User: The target is a nuclease from Rhodobacterales, possibly a single domain of it: MGEIALAAIFCTLIAGGETERSHGYSVGYDLHRVRVDCETASHVIEVGLDRRSSLDSVQQALFAAHLTGKHPQVLLIDTDGRVGPYETRIRAAAEMAGVRYHSMSRDYLIRWQMTHWLRSYDPLDRPGS

The starting antibody Fv, numbered sequentially along each chain, is: VH: QVQLQESGPGLVKPSETLSLTCTVSGFSDGPESYHWVRQAPGKGLEWLGVIHVLGGRLYNTPFTSRLTISVDTSKNQFSLKLSSVTAADTAVYYCARGRKFDVEHWGQGTLVTVSS VL: EIVLTQSPDFQSVTPKEKVTITCRASQSVRSKLHWYQQKPDQSPKLLIKHATELMSGIPSRFSGSGSGTDFTLTINSLEAEDAATYYCQQNYLPPLTFGQGTKLEIK

The predicted pose of the binder on its target:
């Protein structure tokens, strides 16, 4: 199961947010866009793995927060059950920058999906709302 | 070091709503989920549900229509509401916390009696 | 729902003896099975997590074994303070479930 699918499980089943929301910004006369992995009423969340390609997750969360006015967050998905070197660097950067940091295992996310019949939706399900 | 304390009315009338609060003290940077478990006098343990601090909830099947679990992270509190109670809901109610689906720390428990 | 069945329901034992409590799951829970001790008027206390991991502060006379569907809690040399009710609990798949309990008494 890939990063996008795991992010969707987290976003819809745990965080109560919307996946893959797009936000525009201008550079001069050019319009550009960024895609936020998970967006709730109060937070913009970038999702990553313990790998080098996720090292910029903190910067991405901060920029998404700048565009939306929401609070930045990073979720790191741990696939091997261990705290790895990139996770350590990402967590430290998030703490230094005031970005909320959480981690979850791949197995945990899959088990939330496997138990969908026990889910409850409530208007108070979303953080900060 | 981490402590959990249940609070709320010890007596609830039939058909009303049982409402409990769990207050977490002793700062910790680990546990991310909170459970409610109950134990009727002289009986075994019954899991009611879990809430992740980010808001995701799972409720045990018999309680899905009557149970609400919520969290207020600004107050380090989470709560239980169980509607339409009967004498069968008389129990010691425990809050507990842990990582993932683990249950690592338990509160002292509070007895709630459902009686006229 | 995953049903956990403990055996025995009750056992009266002499101090220093070895005690074995079994827990059978209705389907595989892999190693997501945990053991609790509960004394009268107290909250449950986690002894062993993930089938075999002894919790900090728990005496080494306690041990756990098994995986899949068949699990065992062993108390190697029973002490008087071990009189309690013992529960197995699985968290492989919600709903989280407990065994019916095994009450140990000292005789």
């Amino acid at each position: 199961m890939g990063e996008i699918a795991l992010a969707a499980i987290f976003c819809t089943l745990i965080a109560g947010g919307e996946t893959e929301r797009s936000h525009g910004y201008s550079v001069g006369y050019d319009l550009h866009r960024v895609r936020v992995d998970c967006e709730t009423a109060s937070h913009v969340i970038e999702v990553g793995l313990d790998r080098r390609s996720s090292l910029d997750s903190v910067q991405q969360a901060l920029f998404a927060a700048h565009l939306t006015g929401k609070h930045p967050q990073v979720l790191l998905i741990d696939t091997d059950g261990r705290v790895g070197p990139y996770e350590t660097r990402i967590r430290a950067a998030a703490e230094m920058a005031g970005v909320r940091y959480h981690s979850m295992s791949r197995d945990y996310l899959i088990r939330w999906q496997m138990t969908h019949w026990l889910r409850s939706y409530d208007p108070l399900d979303r953080p900060g709302s | 070091q981490v402590q959990l304390q249940e609070s709320g009315p010890g007596l609830v009338k039939p058909s009303e709503t049982l409402s409990l609060t769990c207050t977490v003290s002793g700062f910790s940077d680990g546990p991310e989920s909170y459970h409610w478990v109950r134990q009727a006098p002289g009986k075994g343990l019954e899991w009611l549900g879990v809430i992740h601090v980010l808001g995701g909830r799972l409720y045990n099947t018999p309680f899905t229509s009557r149970l609400t679990i919520s969290v207020d992270t600004s107050k380090n509190q989470f709560s239980l509401k169980l509607s339409s109670v009967t004498a069968a809901d008389t129990a010691v109610y425990y809050c507990a916390r842990g990582r993932k689906f683990d249950v690592e720390h338990w509160g002292q428990g509070t007895l709630v009696t459902v009686s006229s | 729902e995953i049903v956990l069945t403990q055996s025995p329901d009750f056992q009266s034992v002499t101090p220093k003896e070895k005690v074995t409590i079994t827990c059978r799951a209705s389907q595989s829970v892999r190693s997501k099975l945990h053991w609790y001790q509960q004394k009268p008027d107290q909250s449950p206390k986690l002894l062993i997590k993930h089938a075999t991991e002894l919790m900090s502060g728990i005496p080494s006379r306690f041990s756990g074994s098994g995986s899949g569907t068949d699990f065992t809690l062993t108390i190697n040399s029973l002490e008087a303070e071990d009189a309690a009710t013992y529960y197995c609990q699985q968290n492989y798949l919600p709903p989280l479930t407990f065994g019916q309990g095994t009450k140990l008494e000292i005789k």

Expert: All structures and binding effects here are model predictions, not experimental findings.

User: What does VH L58->P do? This CDR-H2 leucine rests against target W112, L118 and R119.

Expert: Predicted affinity falls sharply, and the model cannot place the variant with confidence. Proline probably gives up the leucine's packing and may distort the neighboring backbone.

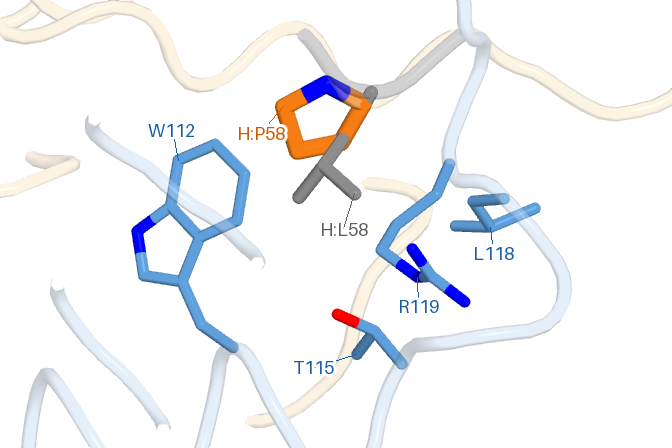
VH L58->P is overlaid on the parent's pose, with the old side chain gray, the new one orange, and target W112, T115, L118 and R119 blue. The close-ups each come from a single predicted structure, whose polar contacts are dashed; the description keeps to bonds found in a majority of the models.

User: VH H52 touches target I14, M104 and Y108. How does H52->L fare?

Expert: It ranks far lower than the parent. No reliable pose emerges, but branched leucine may fit poorly where the flat, polar ring sits.

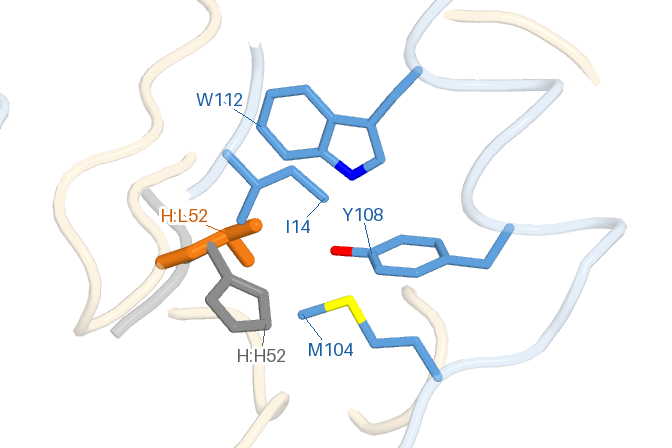
VH H52->L is shown in the parent's pose beside target I14, M104, Y108 and W112.

User: And VH G55->L, where the glycine only grazes target I14?

Expert: The result is a large fall in predicted affinity, with no dependable placement. The loop may need glycine's backbone freedom, or lack room for a bulky side chain.

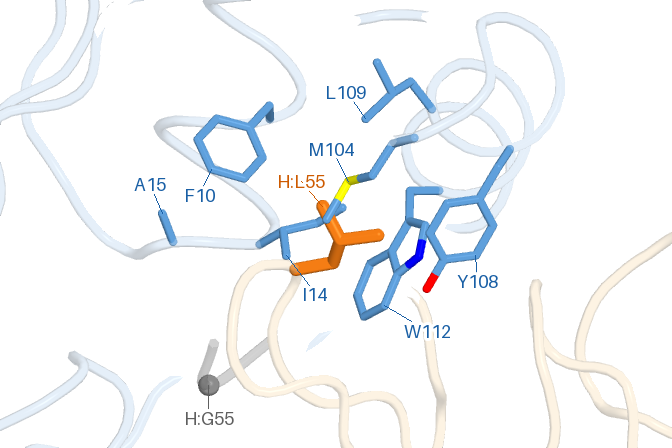
VH G55->L is laid onto the parent's pose near target F10, I14, A15 and Y108.

User: In CDR-H3, VH F101 lies against target Y108, R111 and W112. What about F101->Y?

Expert: This variant ranks far lower, and its binding geometry is uncertain. Tyrosine adds only a hydroxyl, which suggests a snug site with no room or partner for that group.

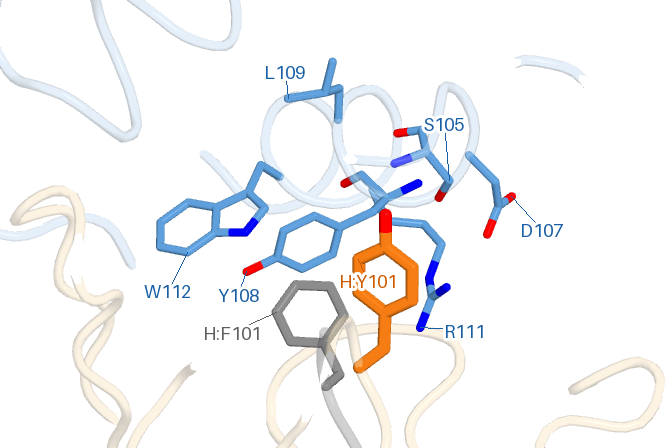
VH F101->Y is superimposed on the parent's pose among target Y108, R111 and W112.

User: VL K32, in CDR-L1, holds its positive charge near target R111. What happens with K32->Y?

Expert: Predicted affinity rises, and this variant becomes the parent. The tyrosine lies against target R111 and hydrogen-bonds to target D107, which also gains a salt bridge with VL R30. Trading charge repulsion for these contacts likely explains the gain.

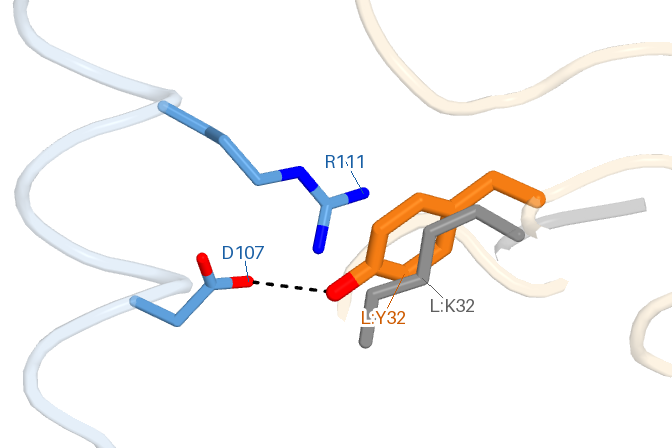
VL K32->Y appears with target D107 and R111.

User: VH S33, in CDR-H1, makes only faint contact with target Y108. How does S33->D compare?

Expert: It ranks higher and is carried forward. The aspartate hydrogen-bonds to target Y108, plausibly because it reaches farther than serine. VH H52 also gains contact with target W112, while VH R57 loses its packing and salt bridge with target D125.

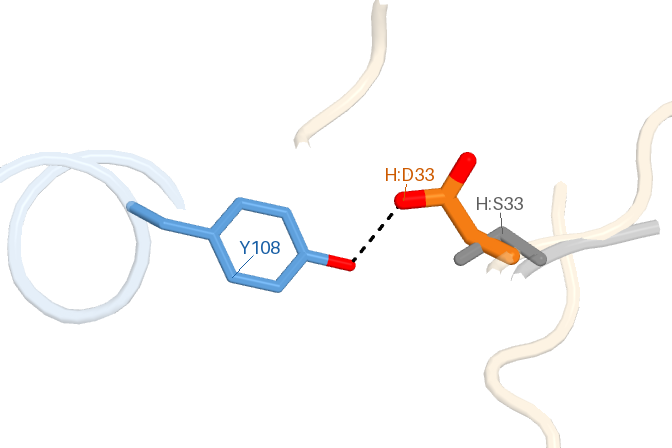
VH S33->D is drawn beside target Y108.

User: VH K100, in CDR-H3, leans on target Y108. What does K100->L do?

Expert: Predicted affinity falls steeply. Without a trustworthy pose the reason is tentative, but this spot may suit a flexible side chain with a polar tip better than a branched hydrocarbon.

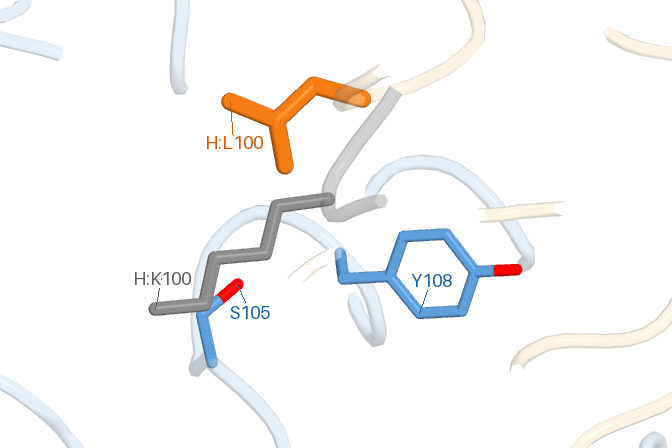
VH K100->L is shown with target S105 and Y108.

User: In CDR-L3, VL N91 hydrogen-bonds through its backbone to target R111. What about N91->E?

Expert: The variant ranks far below the parent and has no convincing pose. A backbone contact does not explain this; perhaps the longer, charged side chain disturbs the loop's shape.

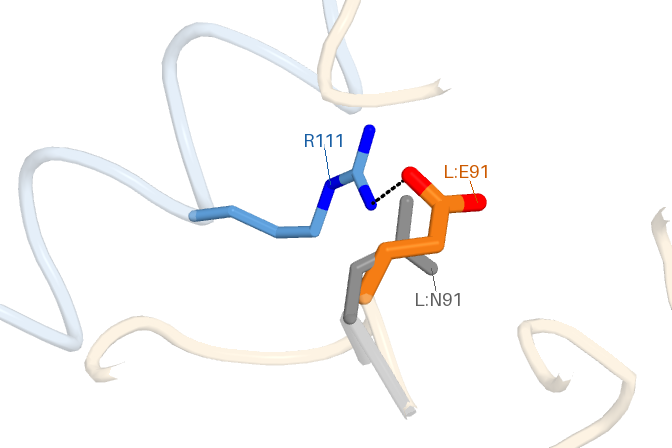
VL N91->E appears next to target R111.

User: The backbone of VH R57 now hydrogen-bonds to target R119. Does R57->K matter?

Expert: Predicted affinity is essentially unchanged, so the parent keeps arginine. The lysine merely brushes target L13 and W112, suggesting that arginine's particular side chain contributes little here.

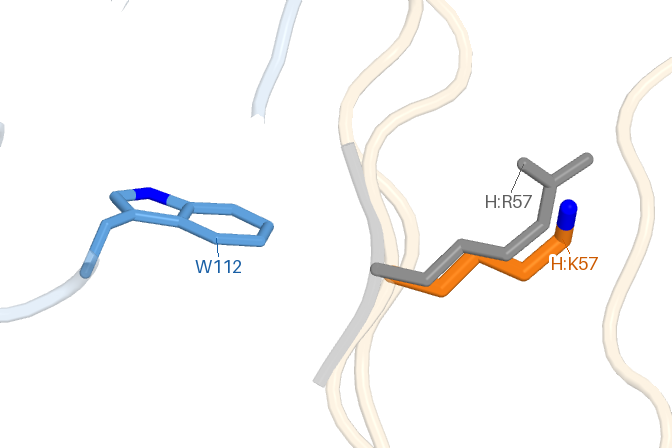
VH R57->K is drawn with target W112.

User: VL P94, in CDR-L3, sits against target T115. How does P94->H fare?

Expert: It ranks lower. The pose shifts, and the histidine meets target M114. VH D29, P31 and V50 gain contacts, but VL R30 and Y32 lose their bonds to target D107, and VL Y92 loses its backbone hydrogen bond to target R111. Those losses appear to outweigh the new packing.

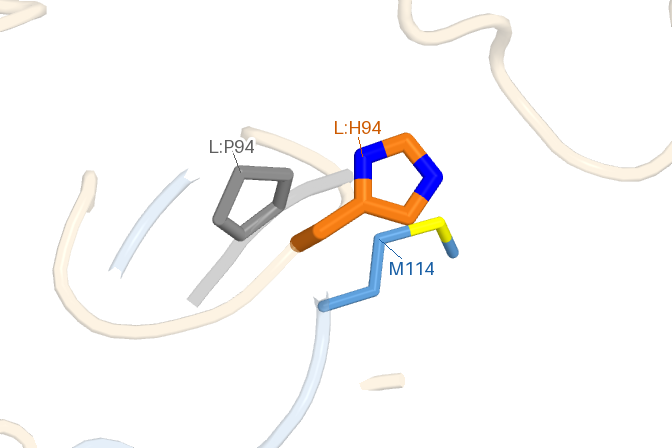
VL P94->H is shown near target M114, with the parent laid onto the variant's pose.

User: And VL P94->T, replacing the same proline beside target T115?

Expert: Predicted affinity falls. The threonine touches target R111 and hydrogen-bonds to its backbone, but the pose shifts again. Although VH V50 and L54 gain packing, VH H52 leaves target Y108 and VL Y92 loses its bond to target R111. Both variants suggest that proline's rigidity keeps this loop aligned.

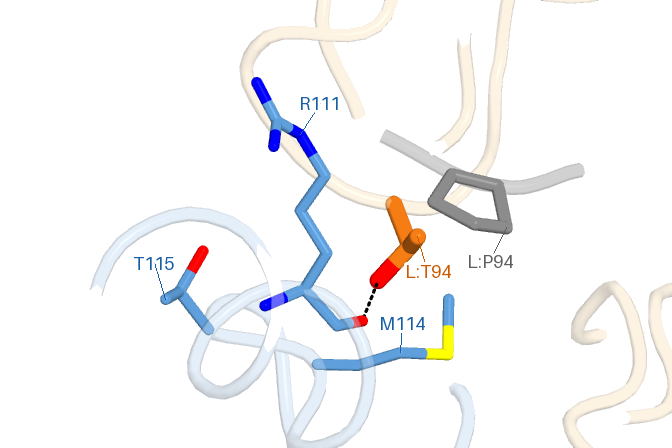
VL P94->T appears with target R111, M114 and T115.

User: What does VH L58->P do in the current parent, where the leucine contacts target W112, T115 and R119?

Expert: Once more it ranks far lower, with no well-defined complex. The substitutions gained elsewhere apparently cannot compensate for proline here.

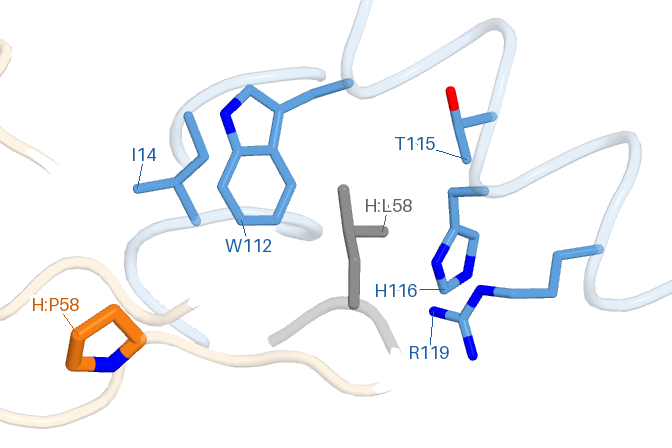
VH L58->P is overlaid on the parent's pose near target W112, T115 and R119.

User: VL Y32 hydrogen-bonds to target D107 and rests on target R111. What about Y32->R?

Expert: Predicted affinity falls. The arginine forms a salt bridge with target D107 and still touches target R111, but brings positive charge back beside it. The VL R30 salt bridge and VL Y92 backbone bond are lost. As with lysine, repulsion is a likely cost.

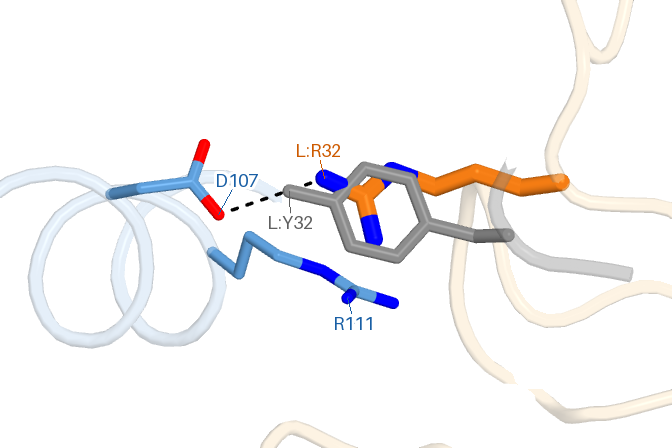
VL Y32->R is drawn with target D107 and R111.

User: VL L93, in CDR-L3, contacts target M114. How does L93->K compare?

Expert: It ranks lower, even though the lysine touches both target M114 and W117. The contacts alone do not explain this, though a charge may be unwelcome on that nonpolar patch.

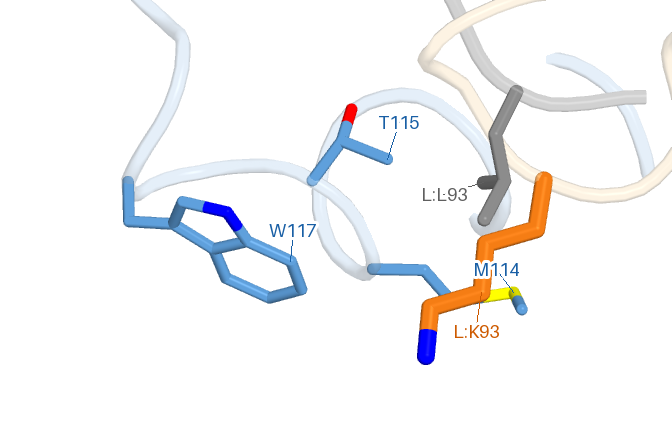
VL L93->K is shown beside target M114, T115 and W117.

User: What happens with VH K100->E, at the lysine lying against target Y108?

Expert: Predicted affinity rises sharply, and the substitution is kept. The glutamate lies against target S105 and Y108, hydrogen-bonds to that serine's side chain and backbone, and bonds through its own backbone to target R111. VL Y92 and L93 also gain contact with target R111, while VH H52 loses target W112. The carboxylate's ability to accept hydrogen bonds, which lysine and leucine side chains lack, probably drives the gain.

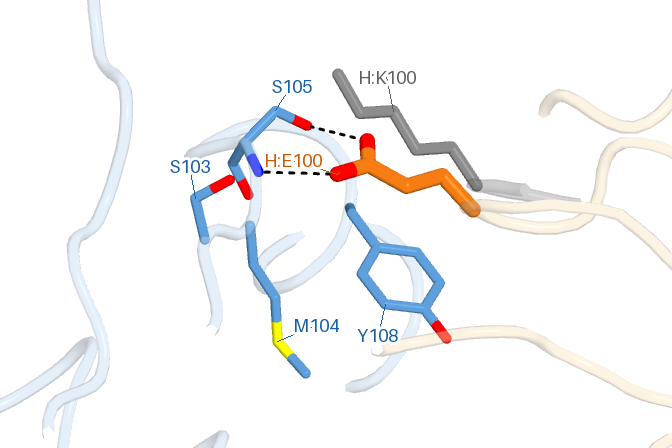
VH K100->E appears with target S103, M104, S105 and Y108.

User: Which variant ranks highest overall?

Expert: The one combining VH S33->D/K100->E with VL K32->Y, whose predicted affinity is far above the start's and whose interface is confidently modelled: VH: QVQLQESGPGLVKPSETLSLTCTVSGFSDGPEDYHWVRQAPGKGLEWLGVIHVLGGRLYNTPFTSRLTISVDTSKNQFSLKLSSVTAADTAVYYCARGREFDVEHWGQGTLVTVSS VL: EIVLTQSPDFQSVTPKEKVTITCRASQSVRSYLHWYQQKPDQSPKLLIKHATELMSGIPSRFSGSGSGTDFTLTINSLEAEDAATYYCQQNYLPPLTFGQGTKLEIK

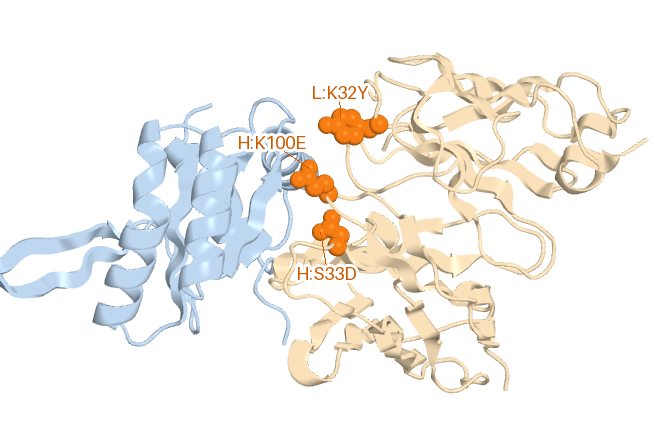
The whole complex shows the target in pale blue and the binder in pale orange, with side chains that differ from the start as orange spheres.

User: What does this target want from a binder?

Expert: The predictions favor close packing along the target helix from D107 to T115, supported by well-placed polar groups. VH F101 covers target Y108, R111 and W112, VH L58 covers target W112 and T115, and VH H52 spans target I14, M104 and Y108. Leucine is preferred at VL 93, against target M114.

For polar contacts, they favor glutamate at VH 100 for target S105, aspartate at VH 33 for target Y108, and tyrosine at VL 32, which joins VL R30 at target D107. VH G55, VL N91 and VL P94 seem worth keeping for loop shape, while VH 57 accepts arginine or lysine.

The predictions disfavor positive charge at VL 32 or 93, leucine at VH 52, 55 or 100, proline at VH 58, and even an added hydroxyl at VH 101.